# Side-chain replacements in a nanobody against dihydrolipoamide dehydrogenase

The target is dihydrolipoamide dehydrogenase from Flavobacteriia.

Target sequence: MKKILLLLVIAAGFSACEGDQGPPGFDGVNIVAQSFETTVNFSAPDYSVLVPYPNNITVFPNDMTLAYILFDQVPGNNGGLVDVWRLLPQTLYTDFGEFQYNYDFTNGDATLFLDGPASTDFNNLTTADLNNQTFRIVILPAELANNPLLDVTDYEAVMNLANLNNSDIIKIEN

Starting nanobody, numbered sequentially along the chain: EVQLVESGGGLVQAGGSLRLSCVASGIDIDTRGMAWYRQPPGNERDWVATIFKYSPNYADSVKGRFTVSRDNAKNTLYLQMNSLEPEDTATYYCWDSDSKIWGQGTLVTVSS

Every binding outcome here is computed from a predicted structure, and neither is measured.

## Round 1: Gly33→Glu + Ser97→Val

This pair ranks far worse than the starting nanobody. In the parent sequence, the Gly33 backbone in CDR1 and Ser97 in CDR3 both hydrogen-bond to target Gln73. The variant cannot be placed reliably, so its contacts are unknown. Adding a side chain at position 33 may crowd Gln73, while valine lacks serine's hydroxyl.

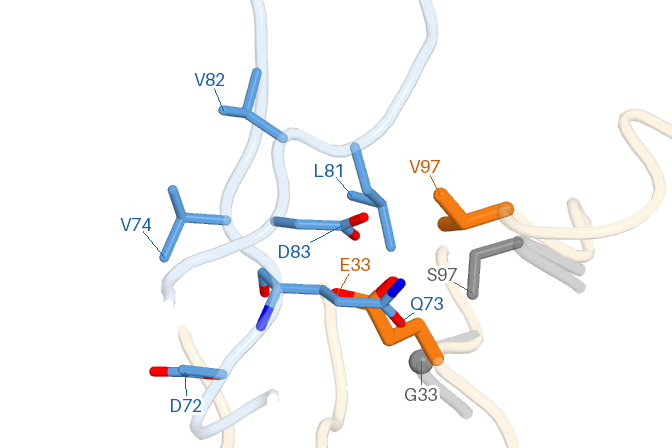
Gly33→Glu + Ser97→Val overlaid on the parent pose near target Gln73 and Leu81, with old side chains gray, new ones orange and target residues blue. These views use one predicted model apiece and draw its polar contacts as dashes; the text follows the consensus of the predictions, so the two can differ.

## Round 2: Phe52→Leu + Asn57→Gln

These CDR2 replacements are expected to reduce affinity sharply. The parent's Phe52 lies against the target stretch from Leu70 to Gln73, whereas Asn57 only grazes target Asp72 and Val74. No dependable binding geometry emerges for the variant. Losing the broad aromatic ring is a plausible cause, though glutamine may contribute.

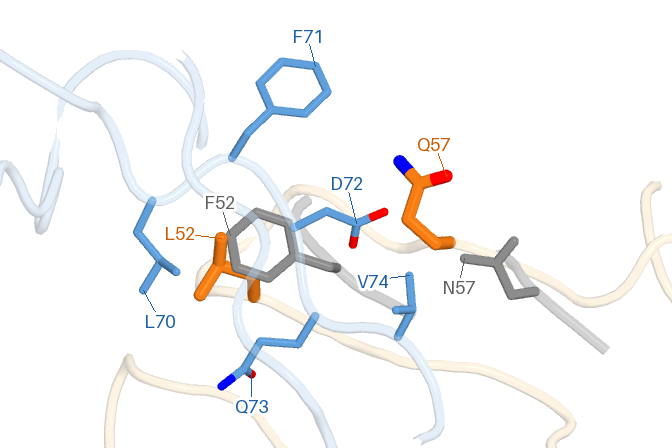
Phe52→Leu + Asn57→Gln beside target Leu70 through Val74.

## Round 3: Lys53→Glu + Ser97→Tyr

The variant ranks far worse. Lys53 in CDR2 originally hydrogen-bonds to target Gln133, and Ser97 to target Gln73. Glutamate reverses a charge and tyrosine adds considerable bulk, but the modelled complex is too uncertain to show which matters.

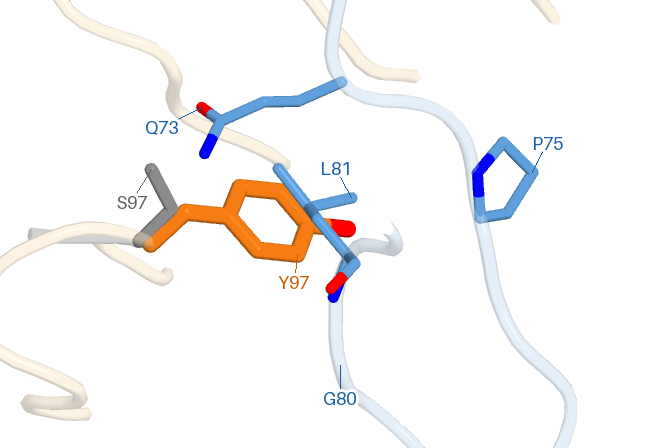
Ser97→Tyr overlaid on the parent pose near target Gln73, Pro75 and Leu81.

## Round 4: Tyr54→Phe + Ser97→Ile

A large reduction in affinity is predicted. In the parent sequence, Tyr54 of CDR2 hydrogen-bonds to target Thr126 and rests against Ala128, while binder Ser97 bonds to target Gln73. Both replacements remove a hydroxyl and may cost those bonds, although the variant has no trustworthy pose in which to check.

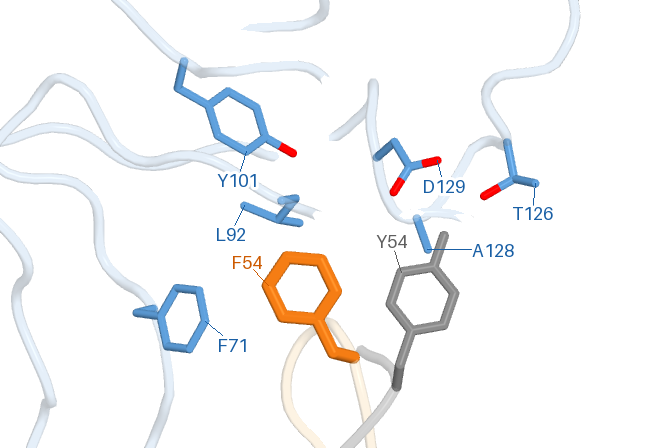
Tyr54→Phe near target Thr126, Ala128 and Asp129.

## Round 5: Asp30→His + Gly33→Leu

Together, these CDR1 replacements rank far worse. The parent's Asp30 hydrogen-bonds to target Thr127, and its Gly33 backbone to target Gln73. The variant's placement is unresolved. As in round 1, a side chain at position 33 may prevent the close approach that glycine allows.

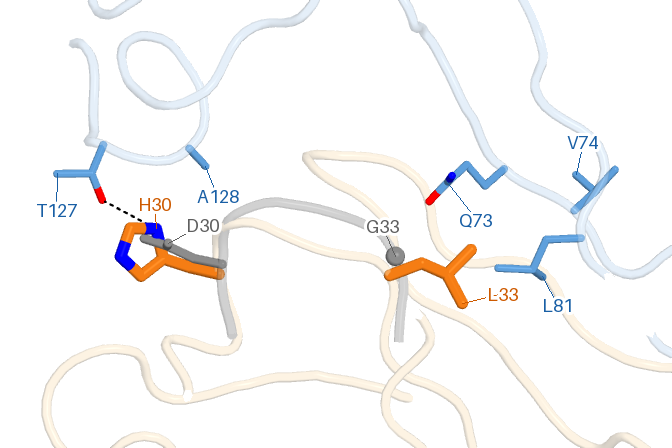
Asp30→His + Gly33→Leu with target Gln73, Leu81 and Thr127.

## Round 6: Phe52→Ile + Ser97→Tyr

Expected affinity falls steeply. Branched isoleucine replaces the flat ring lying along target Leu70 to Gln73, and a large ring replaces the small serine bonded to Gln73. Either could spoil the fit around that glutamine, but the prediction offers no reliable new contacts.

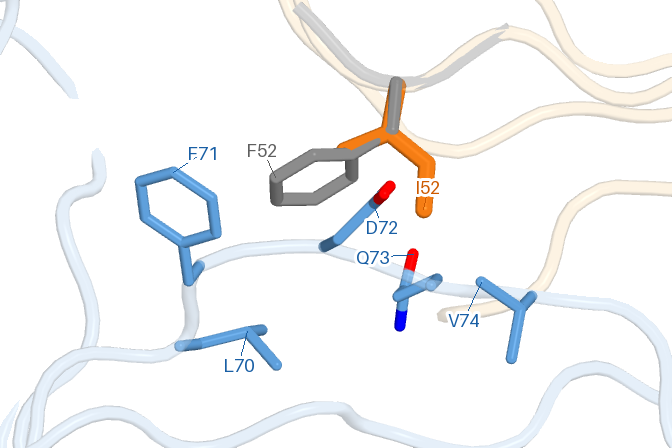
Phe52→Ile overlaid on the parent pose beside target Leu70 through Val74.

## Round 7: Gly33→His + Phe52→Arg

This combination also ranks far worse. Binder Gly33 and Phe52 both meet target Gln73 in the parent, and the variant finds no convincing orientation. Histidine adds bulk and arginine exchanges a hydrophobic face for a flexible, charged chain, which may be too much for a closely fitted patch.

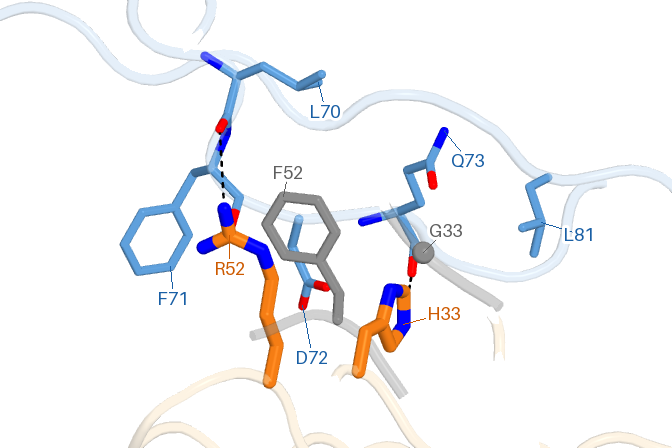
Gly33→His + Phe52→Arg near target Leu70 through Gln73 and Leu81.

## Round 8: Asp30→Tyr + Trp95→His

The pair ranks worse, leaving the starting nanobody as the parent sequence. Tyr30 loses aspartate's hydrogen bond to target Thr127 and only brushes Ala128. In CDR3, Trp95 sits against target Gly80 and Leu81, whereas the smaller His95 makes no lasting contact. Binder Lys53 gains a hydrogen bond to the target Leu70 backbone, apparently too little to compensate.

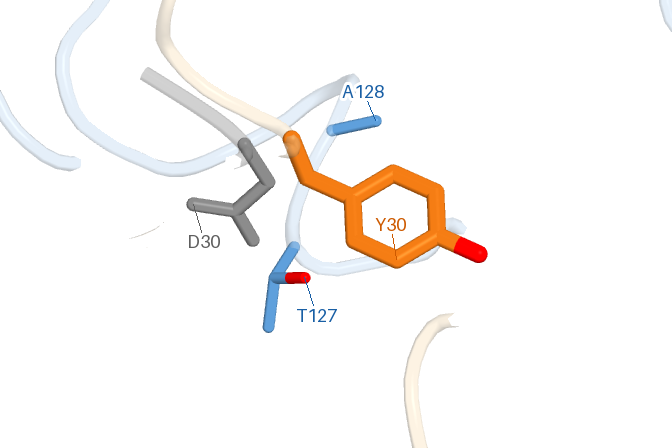
Asp30→Tyr beside target Thr127 and Ala128.

## Round 9: Ser55→Asn + Asn57→His

These CDR2 replacements are expected to enhance affinity, and both enter the parent sequence. Ser55 has no persistent contact, but Asn55 hydrogen-bonds to the backbone of target Phe71 and rests on Asp72. Where Asn57 only skims target Asp72 and Val74, His57 packs against both and hydrogen-bonds to Asp72.

Larger polar side chains seem to bring hydrogen-bonding groups within reach of this target strand, though their separate contributions are unknown. Binder Arg32 also gains packing against target Gln73 and a salt bridge to Asp83, while approaching the like charge of target Lys171.

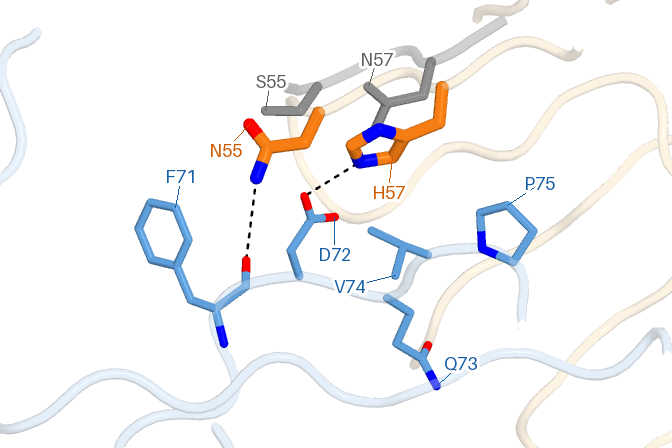
Ser55→Asn + Asn57→His with target Phe71, Asp72 and Val74.

## Round 10: Lys53→Gln + Asn55→Tyr

Against the new parent sequence, this variant ranks worse. Gln53 hydrogen-bonds to target Gln133, which Lys53 only grazes in this parent, and binder Asp30 gains a bond to target Asn132. Tyr55 lies against target Phe71 and Asp72 but loses asparagine's bond to the Phe71 backbone. That bond may be worth more than the added contacts.

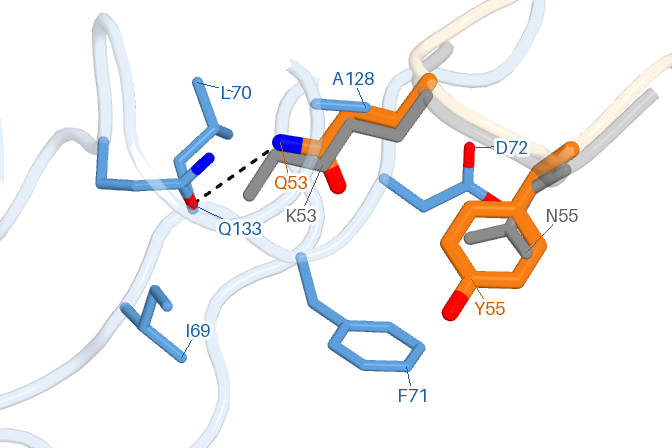
Lys53→Gln + Asn55→Tyr near target Phe71, Asp72 and Gln133.

## Round 11: Arg32→Tyr + Ser97→Val

Reduced affinity is expected from this pair. Arg32 in CDR1 forms salt bridges with target Glu37 and Asp83 in the parent. Tyrosine keeps the packing against target Leu70 and Gln73 but offers only a hydrogen bond to Glu37 in place of the bridges. Val97 retains contact with target Leu81 and loses serine's bond to Gln73.

These polar losses seem to outweigh a new hydrogen bond from binder Asp30 to target Asn132 and a salt bridge from binder Asp98 to target Lys171.

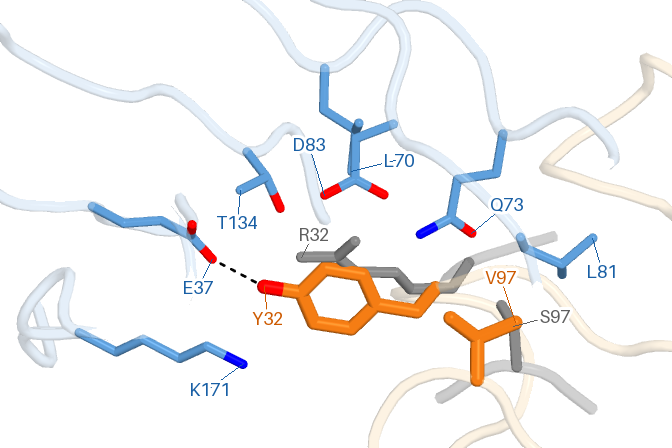
Arg32→Tyr + Ser97→Val with target Glu37, Gln73, Leu81 and Asp83.

## Round 12: Tyr54→Arg + Asp98→Glu

This variant ranks better and becomes the parent sequence. Tyr54 hydrogen-bonds to target Thr126 and Asp129 and lies against Ala128 and Asp129. Arg54 instead forms a salt bridge with target Asp129 and leans on Thr94. Binder Thr31 gains contact with target Asn131, while binder Arg32 loses its bridge to target Glu37 and its packing against Leu70 and Gln73.

Neither aspartate nor glutamate at CDR3 position 98 holds a steady contact. Charge pairing at position 54 is thus the likelier explanation, although arginine is not tested alone.

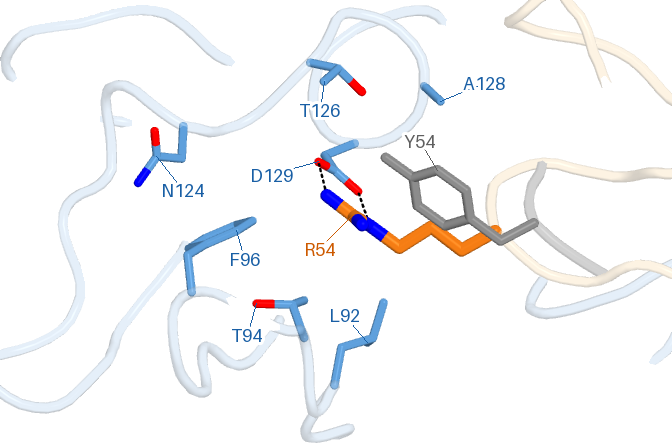
Tyr54→Arg near target Thr94, Thr126 and Asp129.

## Round 13: Phe52→Leu + Arg54→Tyr

The result ranks far worse. Leu52 still meets target Leu70, Asp72 and Gln73 but no longer reaches Phe71. Tyr54 recovers its earlier contacts at the expense of the salt bridge to target Asp129 and the packing against Thr94. Binder Ser97 also slips off target Leu81. Reduced strand coverage and lost charge pairing probably both contribute.

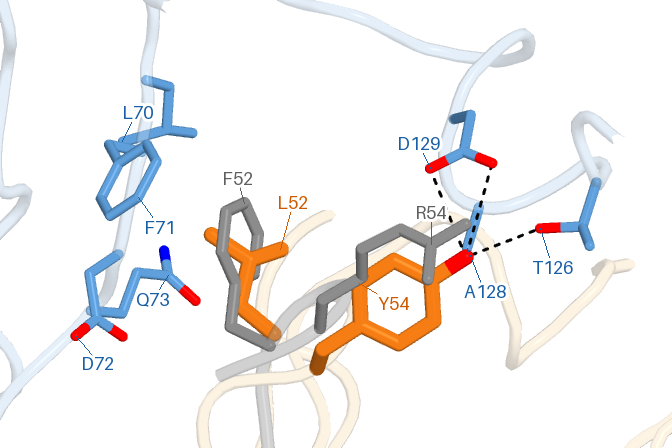
Phe52→Leu + Arg54→Tyr with target Leu70 through Gln73, Thr126 and Asp129.

## Round 14: Gly33→Ala + Phe52→Leu

These replacements are expected to reduce affinity greatly. Ala33 touches target Gln73 but lacks glycine's backbone hydrogen bond, suggesting that even a methyl group is disruptive. Leu52 keeps target Asp72 and Gln73 while losing Leu70 and Phe71. Binder Thr31 also gives up its contact with target Asn131 and its bond to Asn132, although binder Lys53 settles against target Gln133.

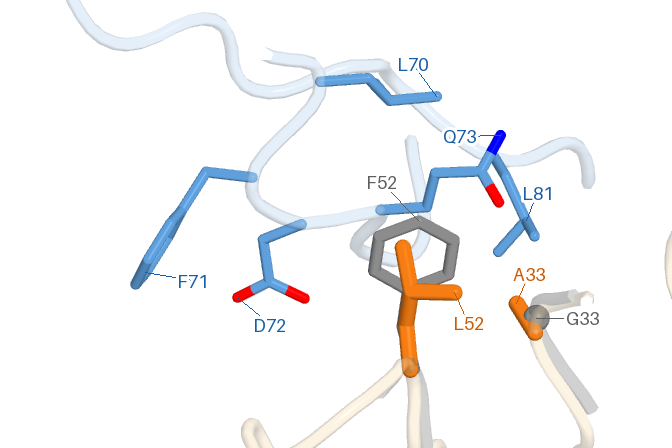
Gly33→Ala + Phe52→Leu beside target Leu70 through Gln73.

## Round 15: Asn55→Ser + Ser97→Thr

This pair ranks worse than the parent sequence. Thr97 keeps serine's contact with target Leu81 and adds a hydrogen bond to Gln73. Ser55, however, loses the bond to the target Phe71 backbone and scarcely reaches Asp72, while binder Arg54 leaves target Thr94. As in round 10, the contacts suggest that losing Asn55 is costly.

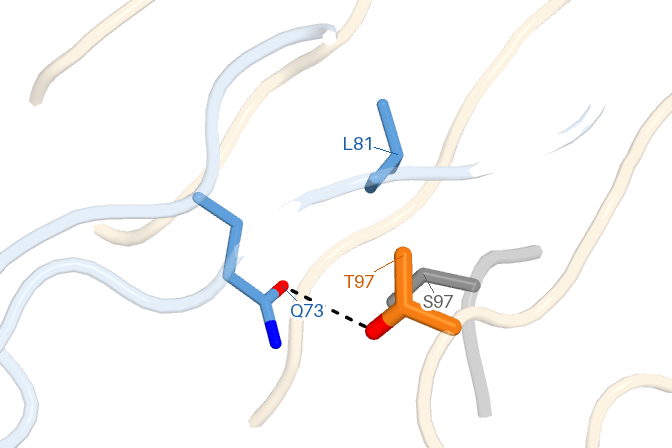
Ser97→Thr with target Gln73 and Leu81.

## Round 16: Asp30→Ala + Trp95→Phe

Predicted affinity is essentially unchanged, and the parent sequence stays. Ala30 loses aspartate's hydrogen bond and close packing with target Thr127, only brushing it and Ala128. Phe95 does not maintain tryptophan's contact with target Leu81. These losses do not explain the level result, which suggests that some visible contacts contribute little.

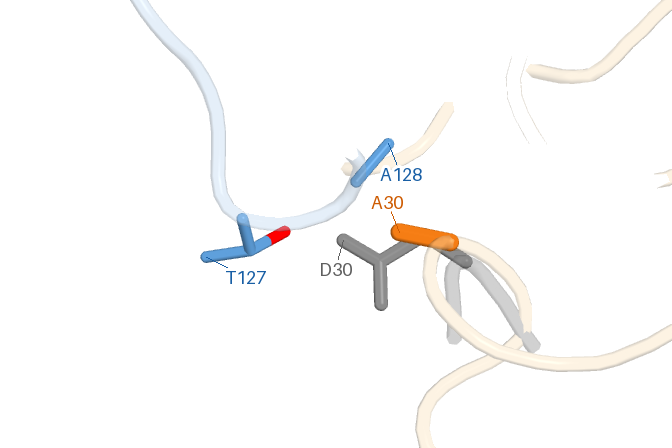
Asp30→Ala beside target Thr127 and Ala128.

## Round 17: Arg54→Pro + Trp95→Phe

The variant ranks worse. Neither new residue holds on to the target, so the salt bridge to target Asp129 and these positions' packing against Thr94 and Leu81 disappear. Because Phe95 is tolerated alongside Ala30 in round 16, proline is the likelier cause. It lacks arginine's reach and charge and may also constrain CDR2.

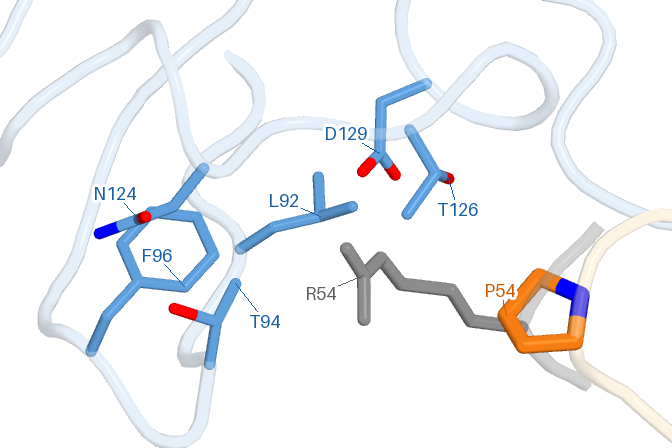
Arg54→Pro near target Thr94 and Asp129.

## What the predictions favor

The best design overall comes from round 12. It carries Tyr54→Arg + Ser55→Asn + Asn57→His + Asp98→Glu, ranks far better than the start and has a confidently predicted interface.

Final sequence: EVQLVESGGGLVQAGGSLRLSCVASGIDIDTRGMAWYRQPPGNERDWVATIFKRNPHYADSVKGRFTVSRDNAKNTLYLQMNSLEPEDTATYYCWDSESKIWGQGTLVTVSS

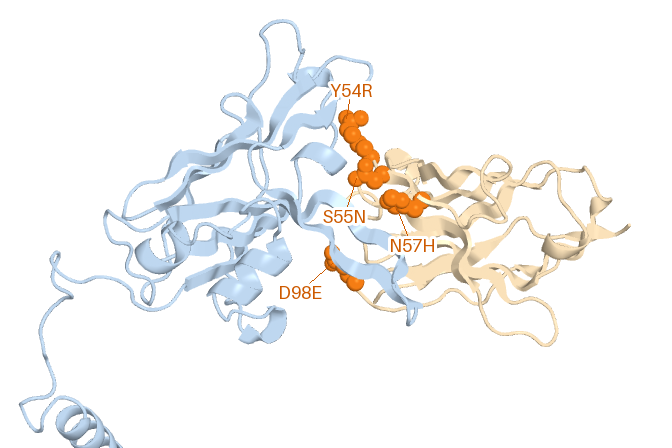
The whole final complex, with the target pale blue, the binder pale orange and side chains that differ from the start as orange spheres.

The predictions favor a CDR2 that fits closely along the target strand from Leu70 to Val74. In the binder, this means a broad aromatic ring at position 52, asparagine at 55 to reach the target Phe71 backbone, and histidine at 57 to bond with target Asp72. Binder Lys53 adds hydrogen bonds to the target Leu70 backbone and Gln133, and a long, positive side chain at 54 complements target Asp129.

In CDR1, the favored arrangement keeps Gly33 bonded to target Gln73, Thr31 against target Asn131 and Asn132, and arginine at 32. Binder Trp47 covers target Pro75, while binder Thr50, Trp95 and the small Ser97 meet target Leu81. Binder positions 30 and 95 appear more forgiving, accepting alanine with phenylalanine, though not tyrosine with histidine.

Because the replacements come in pairs, advice on any single position is an inference. With that limit, the predictions favor avoiding a side chain at binder position 33, aliphatic or charged substitutes for Phe52, bulky or hydrophobic residues at 97, and replacements that remove the Arg54 salt bridge or the bond from Asn55 to the target backbone.